The target is a MobA/VirD2-like nuclease domain-containing protein from Bacteroidales, and the sequence shown may be only one domain of it. Proteins of this family typically nick DNA to start its transfer between cells.

Target sequence: MIAKIIKGSGFRGVINYILDPRKGAELIDSSGVRTDCISHIAQSFIDQTELNPRVSKVVGHISLSFSAQDSSKLSNEWMGQIAREYMEKMGIKDTQYIIRRHFDKEHPHVHIAFNRIDNNGKTISDRNDRSQK

The site is mostly a helical surface, formed by S72, K73, E77, W78, Q81, I82, R84, E85, Y86, E88, K89 and M90, with M1, D70, Q132 and K133 contributing from loops. It mixes a greasy patch around W78 and I82 with a charged stretch around E85, E88 and K89, so a binder has to satisfy both.

The binder is a nanobody, numbered sequentially along the chain shown rather than by an antibody scheme.

Starting binder: QVQLQESGGGLVQPGGSLRLSCAASGSISDFLFIGWYRQPPGKQREWVATIFGLGTLKYADSVKGRFAISRDNAKNTVYLQMNDLKPEDTAVYYCNALDLDGESWGQGTQVTVSS

Backbone model:
């Protein structure tokens, strides 16, 4: 498994990227957001950023990529569980997120968008230096 | 890197039981998952069972109801209880884990089910 994490300032862009129907994508899981349409997903994230309006880098975006050799054994449920475990280990909890599988590459991969402003208005730490070693 | 060491393999008659252990050099509470693969003679390595860090259990269809995975966080050890063993369960069993630093494998333990 390879993990990449990127911070950003605008939810509409990242949500449009992750939910692009041309990628053959499936929503695996979500927390704290309305999922009836793309605009409501993005607005759910944006509304929570107002709990701490001083923070500019409010977007967390994680890409998890798996070996193509494991592709026949990796279910949406299994990849969703790994994504939730990854978030827990990285201290990403008590916040809004979505997890979506993409099919635009040969290897299995998922994208996570999460709010760096948590449900209590606190900023989630950006400590992921282990993945950059 | 985390070091993984399997033990508990051996020769057993059909219908018998074995418990495999996987001891980790680090805290198993840090794993995203830990589990077991096996390589039967002349075949490719196949997945057996996994326990996720938050407690979810997953099993291959061929072992459901006969095998049980468990852990002891205080001992940094994961167990595979294998019941009702069949000749088809003969393989080298490997412990496998994923943490934030990457994937780790043990050296394997032989299980032989023979009359």
């Amino acid at each position: 498994m390879i993990a990449k994490i990127i911070k950003g300032s605008g939810f509409r862009g990242v949500i449009n990227y992750i939910l692009d129907p041309r990628k053959g994508a499936e929503l695996i899981d979500s927390s704290g957001v309305r999922t009836d349409c793309i605009s409501h997903i993005a607005q759910s994230f944006i509304d929570q950023t107002e709990l701490n309006p001083r923070v500019s880098k409010v977007v967390g975006h994680i890409s998890l990529s798996f070996s193509a050799q494991d592709s026949s054994k990796l279910s949406n449920e299994w990849m969703g569980q790994i994504a939730r475990e990854y978030m827990e280990k990285m201290g990403i909890k008590d916040t809004q997120y979505i997890i979506r599988r993409h099919f635009d590459k040969e290897h299995p991969h998922v994208h996570i968008a999460f709010n760096r402003i948590d449900n209590n208005g606190k900023t989630i730490s950006d400590r992921n230096d282990r993945s950059q070693k | 890197q985390v070091q993984l060491q399997e033990s508990g393999g051996g020769l057993v008659q059909p219908g018998g039981s074995l418990r495999l252990s996987c001891a980790a050099s680090g805290s198993i509470s840090d794993f995203l998952f830990i589990g077991w693969y096996r390589q039967p003679p002349g075949k490719q390595r196949e997945w057996v069972a996994t326990i996720f860090g938050l407690g979810t259990l997953k099993y291959a269809d061929s072992v459901k109801g006969r095998f049980a995975i468990s852990r002891d966080n205080a001992k940094n050890t994961v167990y595979l209880q294998m019941n009702d063993l069949k000749p088809e369960d003969t393989a080298v069993y490997y412990c496998n884990a994923l943490d934030l630093d990457g994937e780790s494998w043990g050296q394997g333990t032989q299980v032989t089910v023979s009359s």

In this design, binder F33, T50 and F52 lie against target W78, while L54 and L100 reach the E85 to M90 stretch and L98 covers M1. Structures and binding effects alike are computed, read from a prediction model's view of the interface; nothing here was measured. Each candidate below is built on the best design so far.

## Candidate 1: G53N

G53 sits in CDR2, where its backbone hydrogen-bonds to target E85. The edit puts an asparagine side chain on a residue that had none.

The G53N mutation is predicted to compromise affinity for the target severely, so G53 stays. The model offers no reliable placement for N53. A likely reason is size: there may be little room for a side chain so close to the helix.

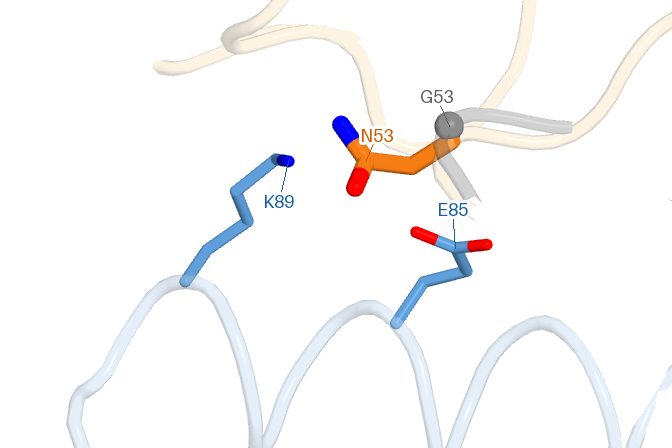
G53N, laid onto the earlier design's pose, near target E85 and K89; the old side chain is gray, the new one orange and the target's residues blue. Only one of the repeated predictions is pictured each time, with dashes for its possible hydrogen bonds; some don't hold up in repeat predictions, and the text doesn't count them.

## Candidate 2: D30Y and L100K

D30, in CDR1, only grazes target K89. L100, in CDR3, lies against Y86, K89 and M90.

The predicted binding outcome for D30Y with L100K, with the best design so far as the point of comparison, is a large loss, and neither edit is kept. Neither new side chain is placed with confidence. K100 would bring a positive charge close to the target's own K89, which may contribute, but the pair cannot be separated.

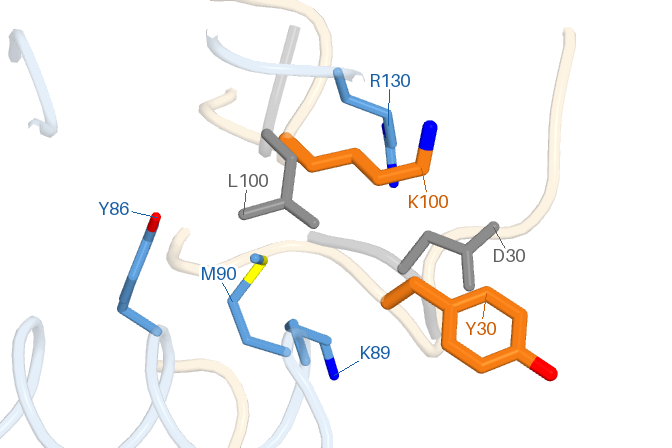
L100K and D30Y, laid onto the earlier design's pose, with target Y86, K89, M90 and R130.

## Candidate 3: F31W and F52V

F31, in CDR1, has slight contact with target E85 and K89. F52, in CDR2, covers W78, Q81 and E85.

Annotation for the binder: F31W with F52V is predicted to make it bind the target worse, a plain loss, and both phenylalanines remain. The contacts of W31 and V52 are unresolved. Valine is smaller and has no aromatic ring to set against W78, a plausible cost, though W31 may share the blame.

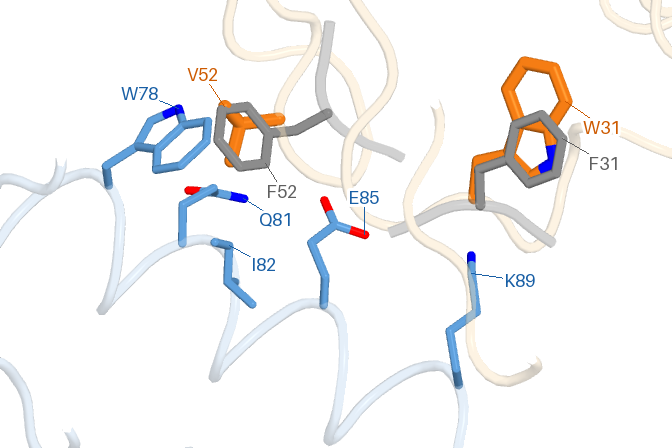
F52V and F31W, laid onto the earlier design's pose, facing target W78, Q81, I82, E85 and K89.

## Candidate 4: L98I

L98, in CDR3, makes apolar contact with target M1. Isoleucine is just as greasy and about as large, but branches closer to the backbone.

Note re L98I: the model expects it to weaken affinity for the target greatly, so L98 stays. No dependable position for I98 emerges. Since greasiness and size barely change, the difference in shape is the likeliest cause, but the contacts do not confirm it.

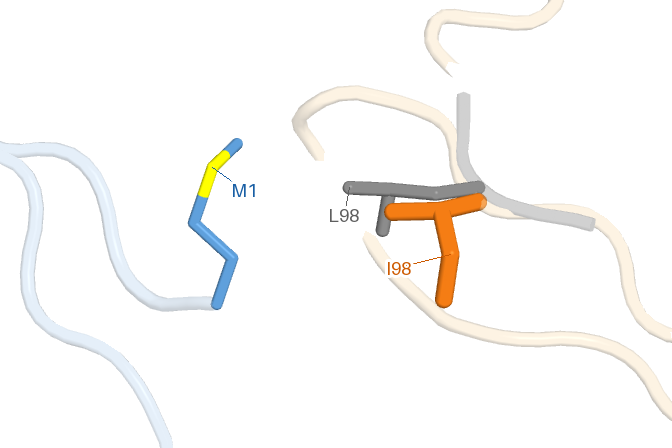
L98I, laid onto the earlier design's pose, beside target M1.

## Candidate 5: L32I and G53A

L32, in CDR1, packs against target E85 and K89. G53 again offers its backbone to E85, and alanine is the smallest side chain that could be added there.

With L32I and G53A in place, the binder is predicted to underperform the best design so far, by a plain margin, and neither edit is carried forward. Both new residues are poorly resolved. The added methyl at 53 may crowd the helix, but the altered shape at 32 could matter equally.

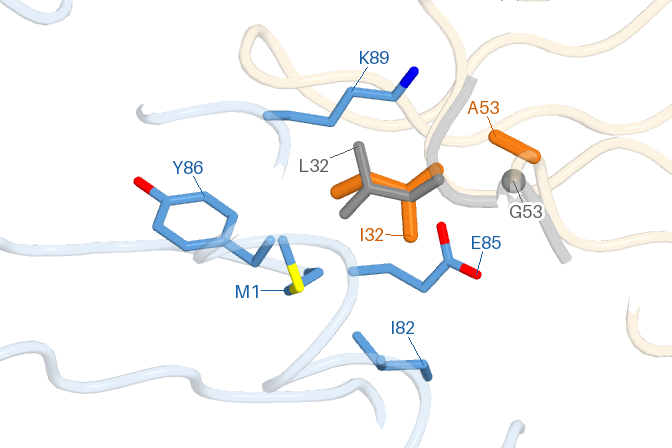
L32I and G53A, with target M1, I82, E85, Y86 and K89.

## Candidate 6: D30E and L54M

D30 grazes target K89, and glutamate keeps its negative charge on a longer side chain. L54, in CDR2, packs on E85 and E88 while its backbone hydrogen-bonds to E85.

D30E with L54M, compared with the best design so far, is predicted to enhance affinity for the target, a plain gain. Both edits are carried forward. E30 still only grazes K89. M54 keeps the old contacts and adds R84, probably because methionine is longer and more flexible. That makes it the likelier contributor, though the pair is not separated.

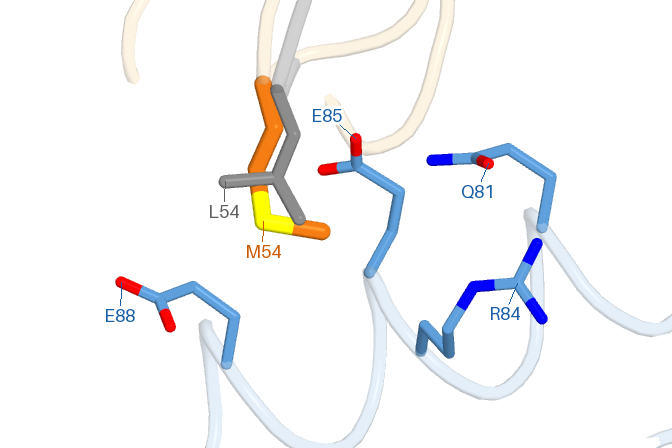
L54M, with target Q81, R84, E85 and E88.

## Candidate 7: N96D and L98F

Both residues are in CDR3. N96 barely meets target K73, and L98 lies against M1.

The N96D and L98F mutations together are predicted to compromise affinity for the target severely, so N96 and L98 stay. The model settles on no clear contacts for either replacement. An acid near K73 looks favorable on charge alone, so the bulk of F98 is a reasonable suspect, but only a suspect.

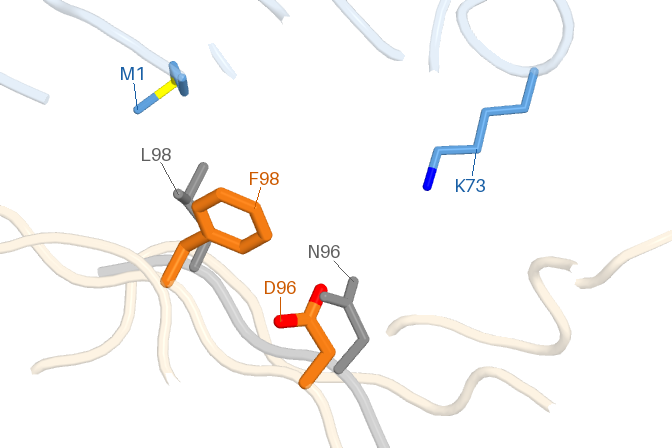
L98F and N96D, with target M1 and K73.

## Candidate 8: L98Y

This edit replaces L98, and its apolar contact with target M1, with a large aromatic residue that carries a hydroxyl.

The predicted binding outcome for L98Y, with the best design so far as the point of comparison, is a large loss, and L98 remains. Y98 has no trustworthy placement. The ring may simply be too big for the space beside M1.

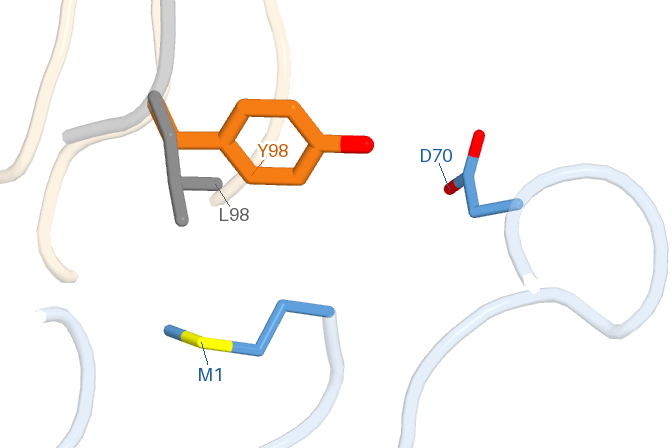
L98Y, with target M1 and D70.

## Candidate 9: L98I and G102S

I98 returns, now on a background with E30 and M54, and with a second CDR3 edit. L98 touches target M1; G102 has only marginal contact with K133.

Annotation for the binder: L98I with G102S is predicted to make it bind the target much worse, and neither edit is kept. Neither residue's new contacts can be read. L98I alone was also a large predicted loss, so its shape may again be enough to explain this, with any effect of S102 hidden.

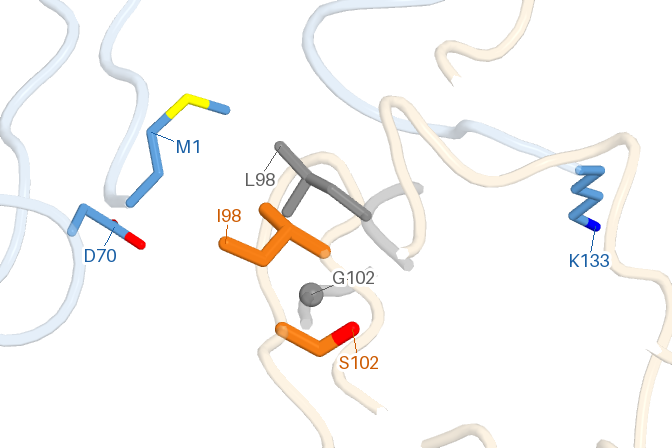
L98I and G102S, with target M1, D70 and K133.

## Candidate 10: G53Y and D101N

G53 hydrogen-bonds to target E85 through its backbone. D101, in CDR3, lightly touches Q132 and K133.

Note re G53Y with D101N: the pair is expected to weaken affinity for the target greatly, so G53 and D101 stay. Both replacements are left without a firm pose. Tyrosine is a very large addition at a glycine, which may be the main problem, though N101 also gives up a negative charge near K133.

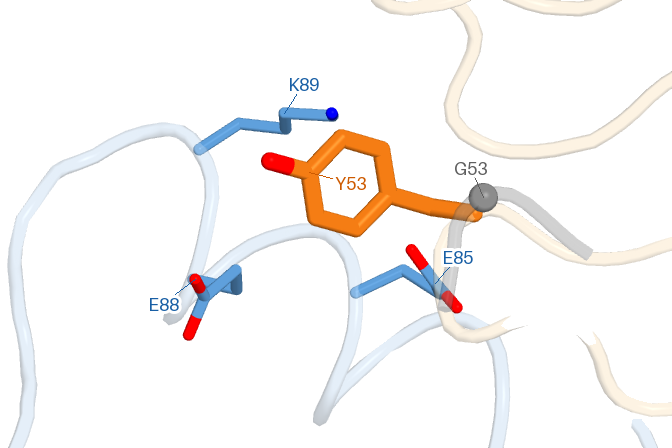
G53Y, laid onto the earlier design's pose, with target E85, E88 and K89.

## Candidate 11: T56S and L98K

T56, in CDR2, touches target Q81 only lightly. L98 makes its apolar contact with M1, which lysine would meet with a long, positively charged side chain.

With T56S and L98K in place, the binder is predicted to fall far short of the best design so far, and both edits are dropped. The model is unsure where either residue goes. Lysine's charge may suit this spot poorly, with the target's positive K73 nearby, but T56S is not ruled out.

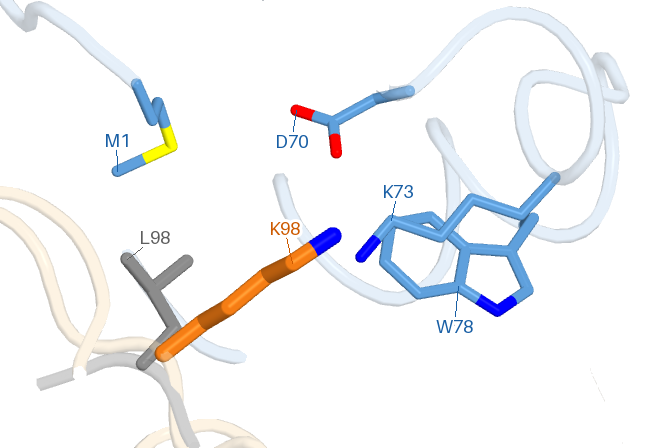
L98K, laid onto the earlier design's pose, with target M1, D70, K73 and W78.

## Candidate 12: E30D and L98Q

E30D restores the starting residue at a position that only grazes target K89. L98Q replaces leucine's apolar contact with M1 by a polar, uncharged side chain.

E30D with L98Q, compared with the best design so far, is predicted to enhance affinity for the target, a plain gain. Both are carried forward, alongside M54. D30 still grazes K89, while the Q98 side chain hydrogen-bonds to M1's backbone and keeps contact with M1. That added bond is the likeliest source of the gain, though E30D came with it. Elsewhere, binder L32 and F52 now reach I82 and Y37 hydrogen-bonds to D70, while K58 loses its packing on E77.

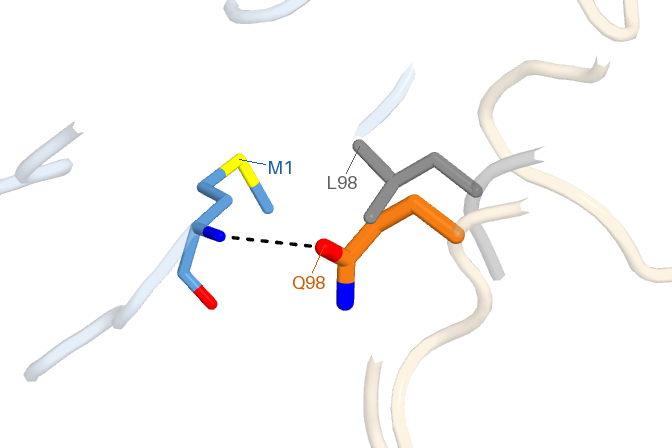
L98Q, beside target M1.

## Candidate 13: F31W and L100F

F31 makes slight contact with target K89. L100 packs on Y86, K89 and M90.

The F31W and L100F mutations together are predicted to compromise affinity for the target severely, so F31 and L100 stay. Neither aromatic replacement is modelled with confidence. Both are larger than what they replace, so crowding is plausible, but the two effects cannot be told apart.

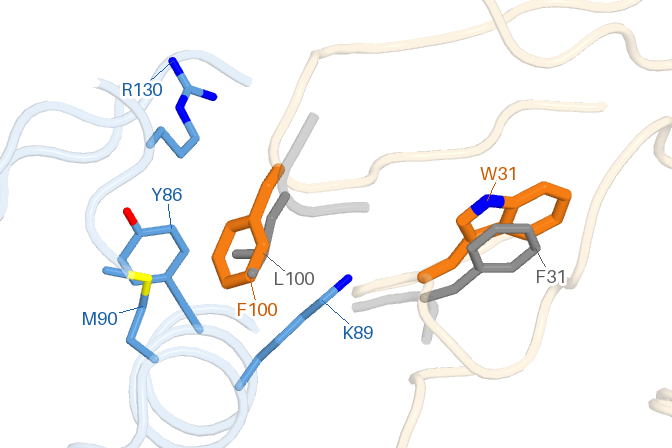
L100F and F31W, with target Y86, K89, M90 and R130.

## Candidate 14: M54H and L100Y

M54 packs on target R84, E85 and E88, with a backbone hydrogen bond to E85. L100 holds its apolar contact with Y86, K89 and M90.

The predicted binding outcome for M54H with L100Y, with the best design so far as the point of comparison, is a large loss, and neither edit is kept. The new contacts stay undefined. Tyrosine may be too bulky for leucine's place, while histidine gives up methionine's flexible, apolar reach; either could be responsible.

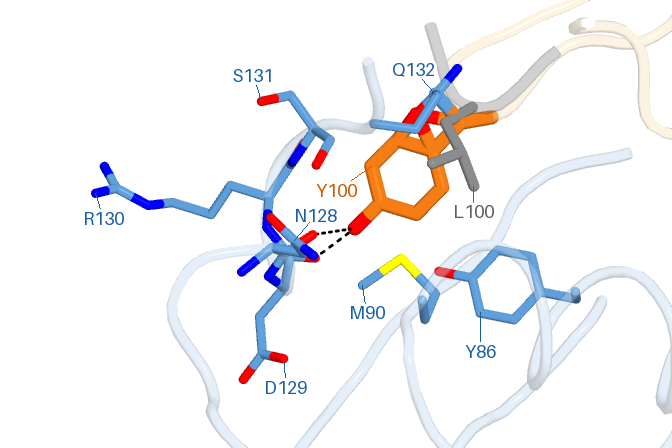
L100Y, with target Y86, M90, N128, D129, R130, S131 and Q132.

## Candidate 15: F33W

F33, in CDR1, packs on target W78 and I82, in the greasy part of the site. Tryptophan is also aromatic, but larger.

Annotation for the binder: F33W is predicted to make it bind the target worse, a plain loss, and F33 remains. W33 touches the same two residues, W78 and I82, so the contacts do not explain the drop. The extra bulk may fit less comfortably.

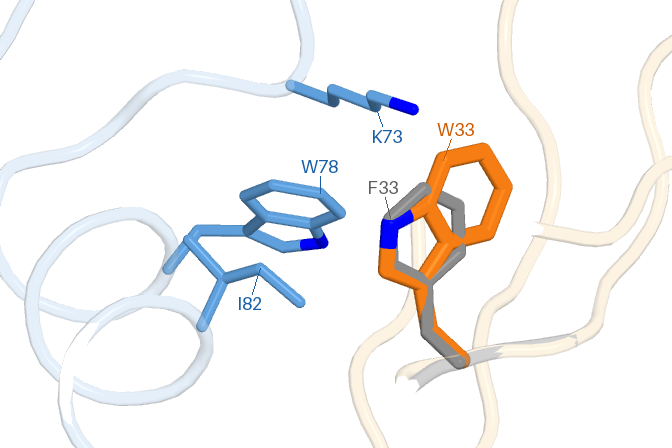
F33W, with target K73, W78 and I82.

## Candidate 16: F33Y

The same F33 is edited again. Tyrosine keeps the ring and adds a hydroxyl.

Note re F33Y: it is predicted to improve affinity for the target, a plain gain, and Y33 is carried forward. The listed contacts are again W78 and I82, unchanged, so they do not show where the gain comes from. Tyrosine keeps the aromatic character with little added size, and its polar hydroxyl may help at the edge of the patch.

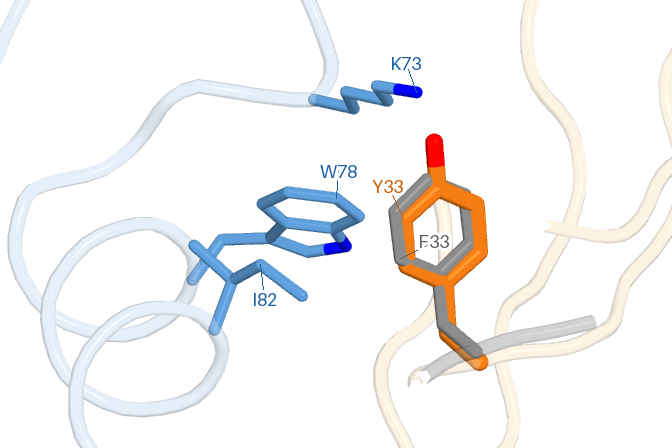
F33Y, with target K73, W78 and I82.

## Candidate 17: G53S and M54L

G53 gives its backbone hydrogen bond to target E85. M54 makes one too, and packs on R84, E85 and E88; M54L would restore the starting leucine.

With G53S and M54L in place, the binder is predicted to fall far short of the best design so far, so G53 and M54 stay. S53 merely brushes E85 and K89, its hydrogen bond gone. L54 keeps its own bond and its E85 contact but loses R84 and E88, and T50 loses a hydrogen bond to W78. Leucine's shorter reach fits part of this, but the edits are not separated.

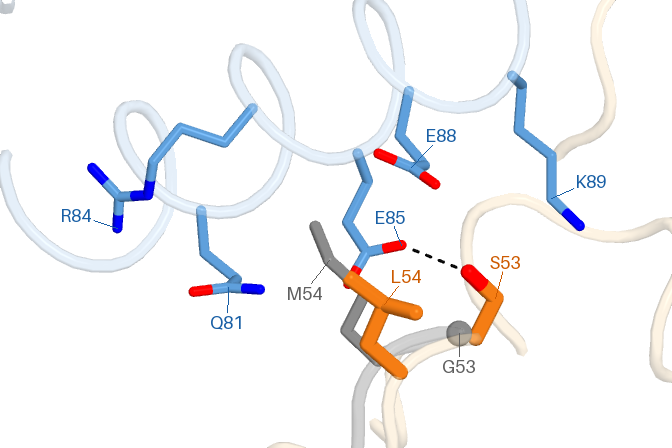
M54L and G53S, with target Q81, R84, E85, E88 and K89.

## Candidate 18: T50L and L100S

T50, in CDR2, both hydrogen-bonds to and packs on target W78. L100 packs on Y86, K89 and M90.

T50L with L100S, compared with the best design so far, is predicted to reduce affinity for the target greatly, and neither is kept. Neither replacement has a clear pose. Leucine cannot make threonine's side-chain hydrogen bonds, and serine is too small and polar to replace leucine's apolar contact; both may count.

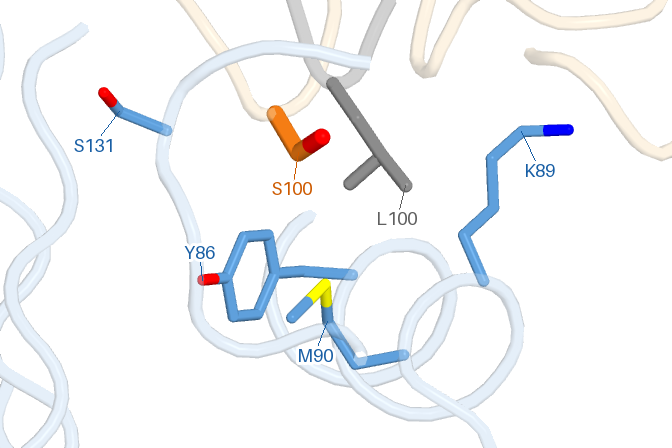
L100S, with target Y86, K89, M90 and S131.

## What this target wants from a binder

The best design overall is the one reached with F33Y. It differs from the start by F33Y, L54M and L98Q, and is predicted to bind far better than the start, with moderate confidence in its modelled interface.

Final binder: QVQLQESGGGLVQPGGSLRLSCAASGSISDFLYIGWYRQPPGKQREWVATIFGMGTLKYADSVKGRFAISRDNAKNTVYLQMNDLKPEDTAVYYCNAQDLDGESWGQGTQVTVSS

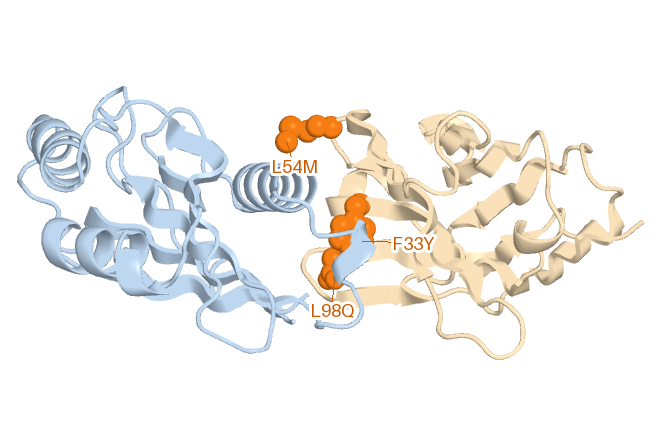
The whole final complex, target pale blue and binder pale orange, with the side chains that differ from the start as orange spheres.

The predictions favor an aromatic, apolar face against target W78 and I82. At 33, tyrosine is preferred to phenylalanine and phenylalanine to tryptophan, so a ring of moderate size with a hydroxyl looks best. F52 belongs to the same face, though its only replacement, valine, came with another edit. T50 adds a hydrogen bond to W78.

Beside M1, position 98 favors glutamine, which can hydrogen-bond while staying uncharged. Isoleucine and tyrosine each fared badly alone, and phenylalanine and lysine fared badly in pairs.

Along E85 to M90, position 100 favors leucine: lysine, phenylalanine, tyrosine and serine all lost, though always beside another edit. Position 54 seems to favor a long, flexible, apolar methionine, again judged only from pairs. Position 53 favors glycine. Asparagine lost alone, and alanine, tyrosine and serine lost in company, so any side chain there is a risk. Position 30 looks tolerant of either acid, since each appeared in a pair that gained.

What to avoid, then, is bulk at 53, charge at 98 or 100, and trading L100 for something larger or more polar.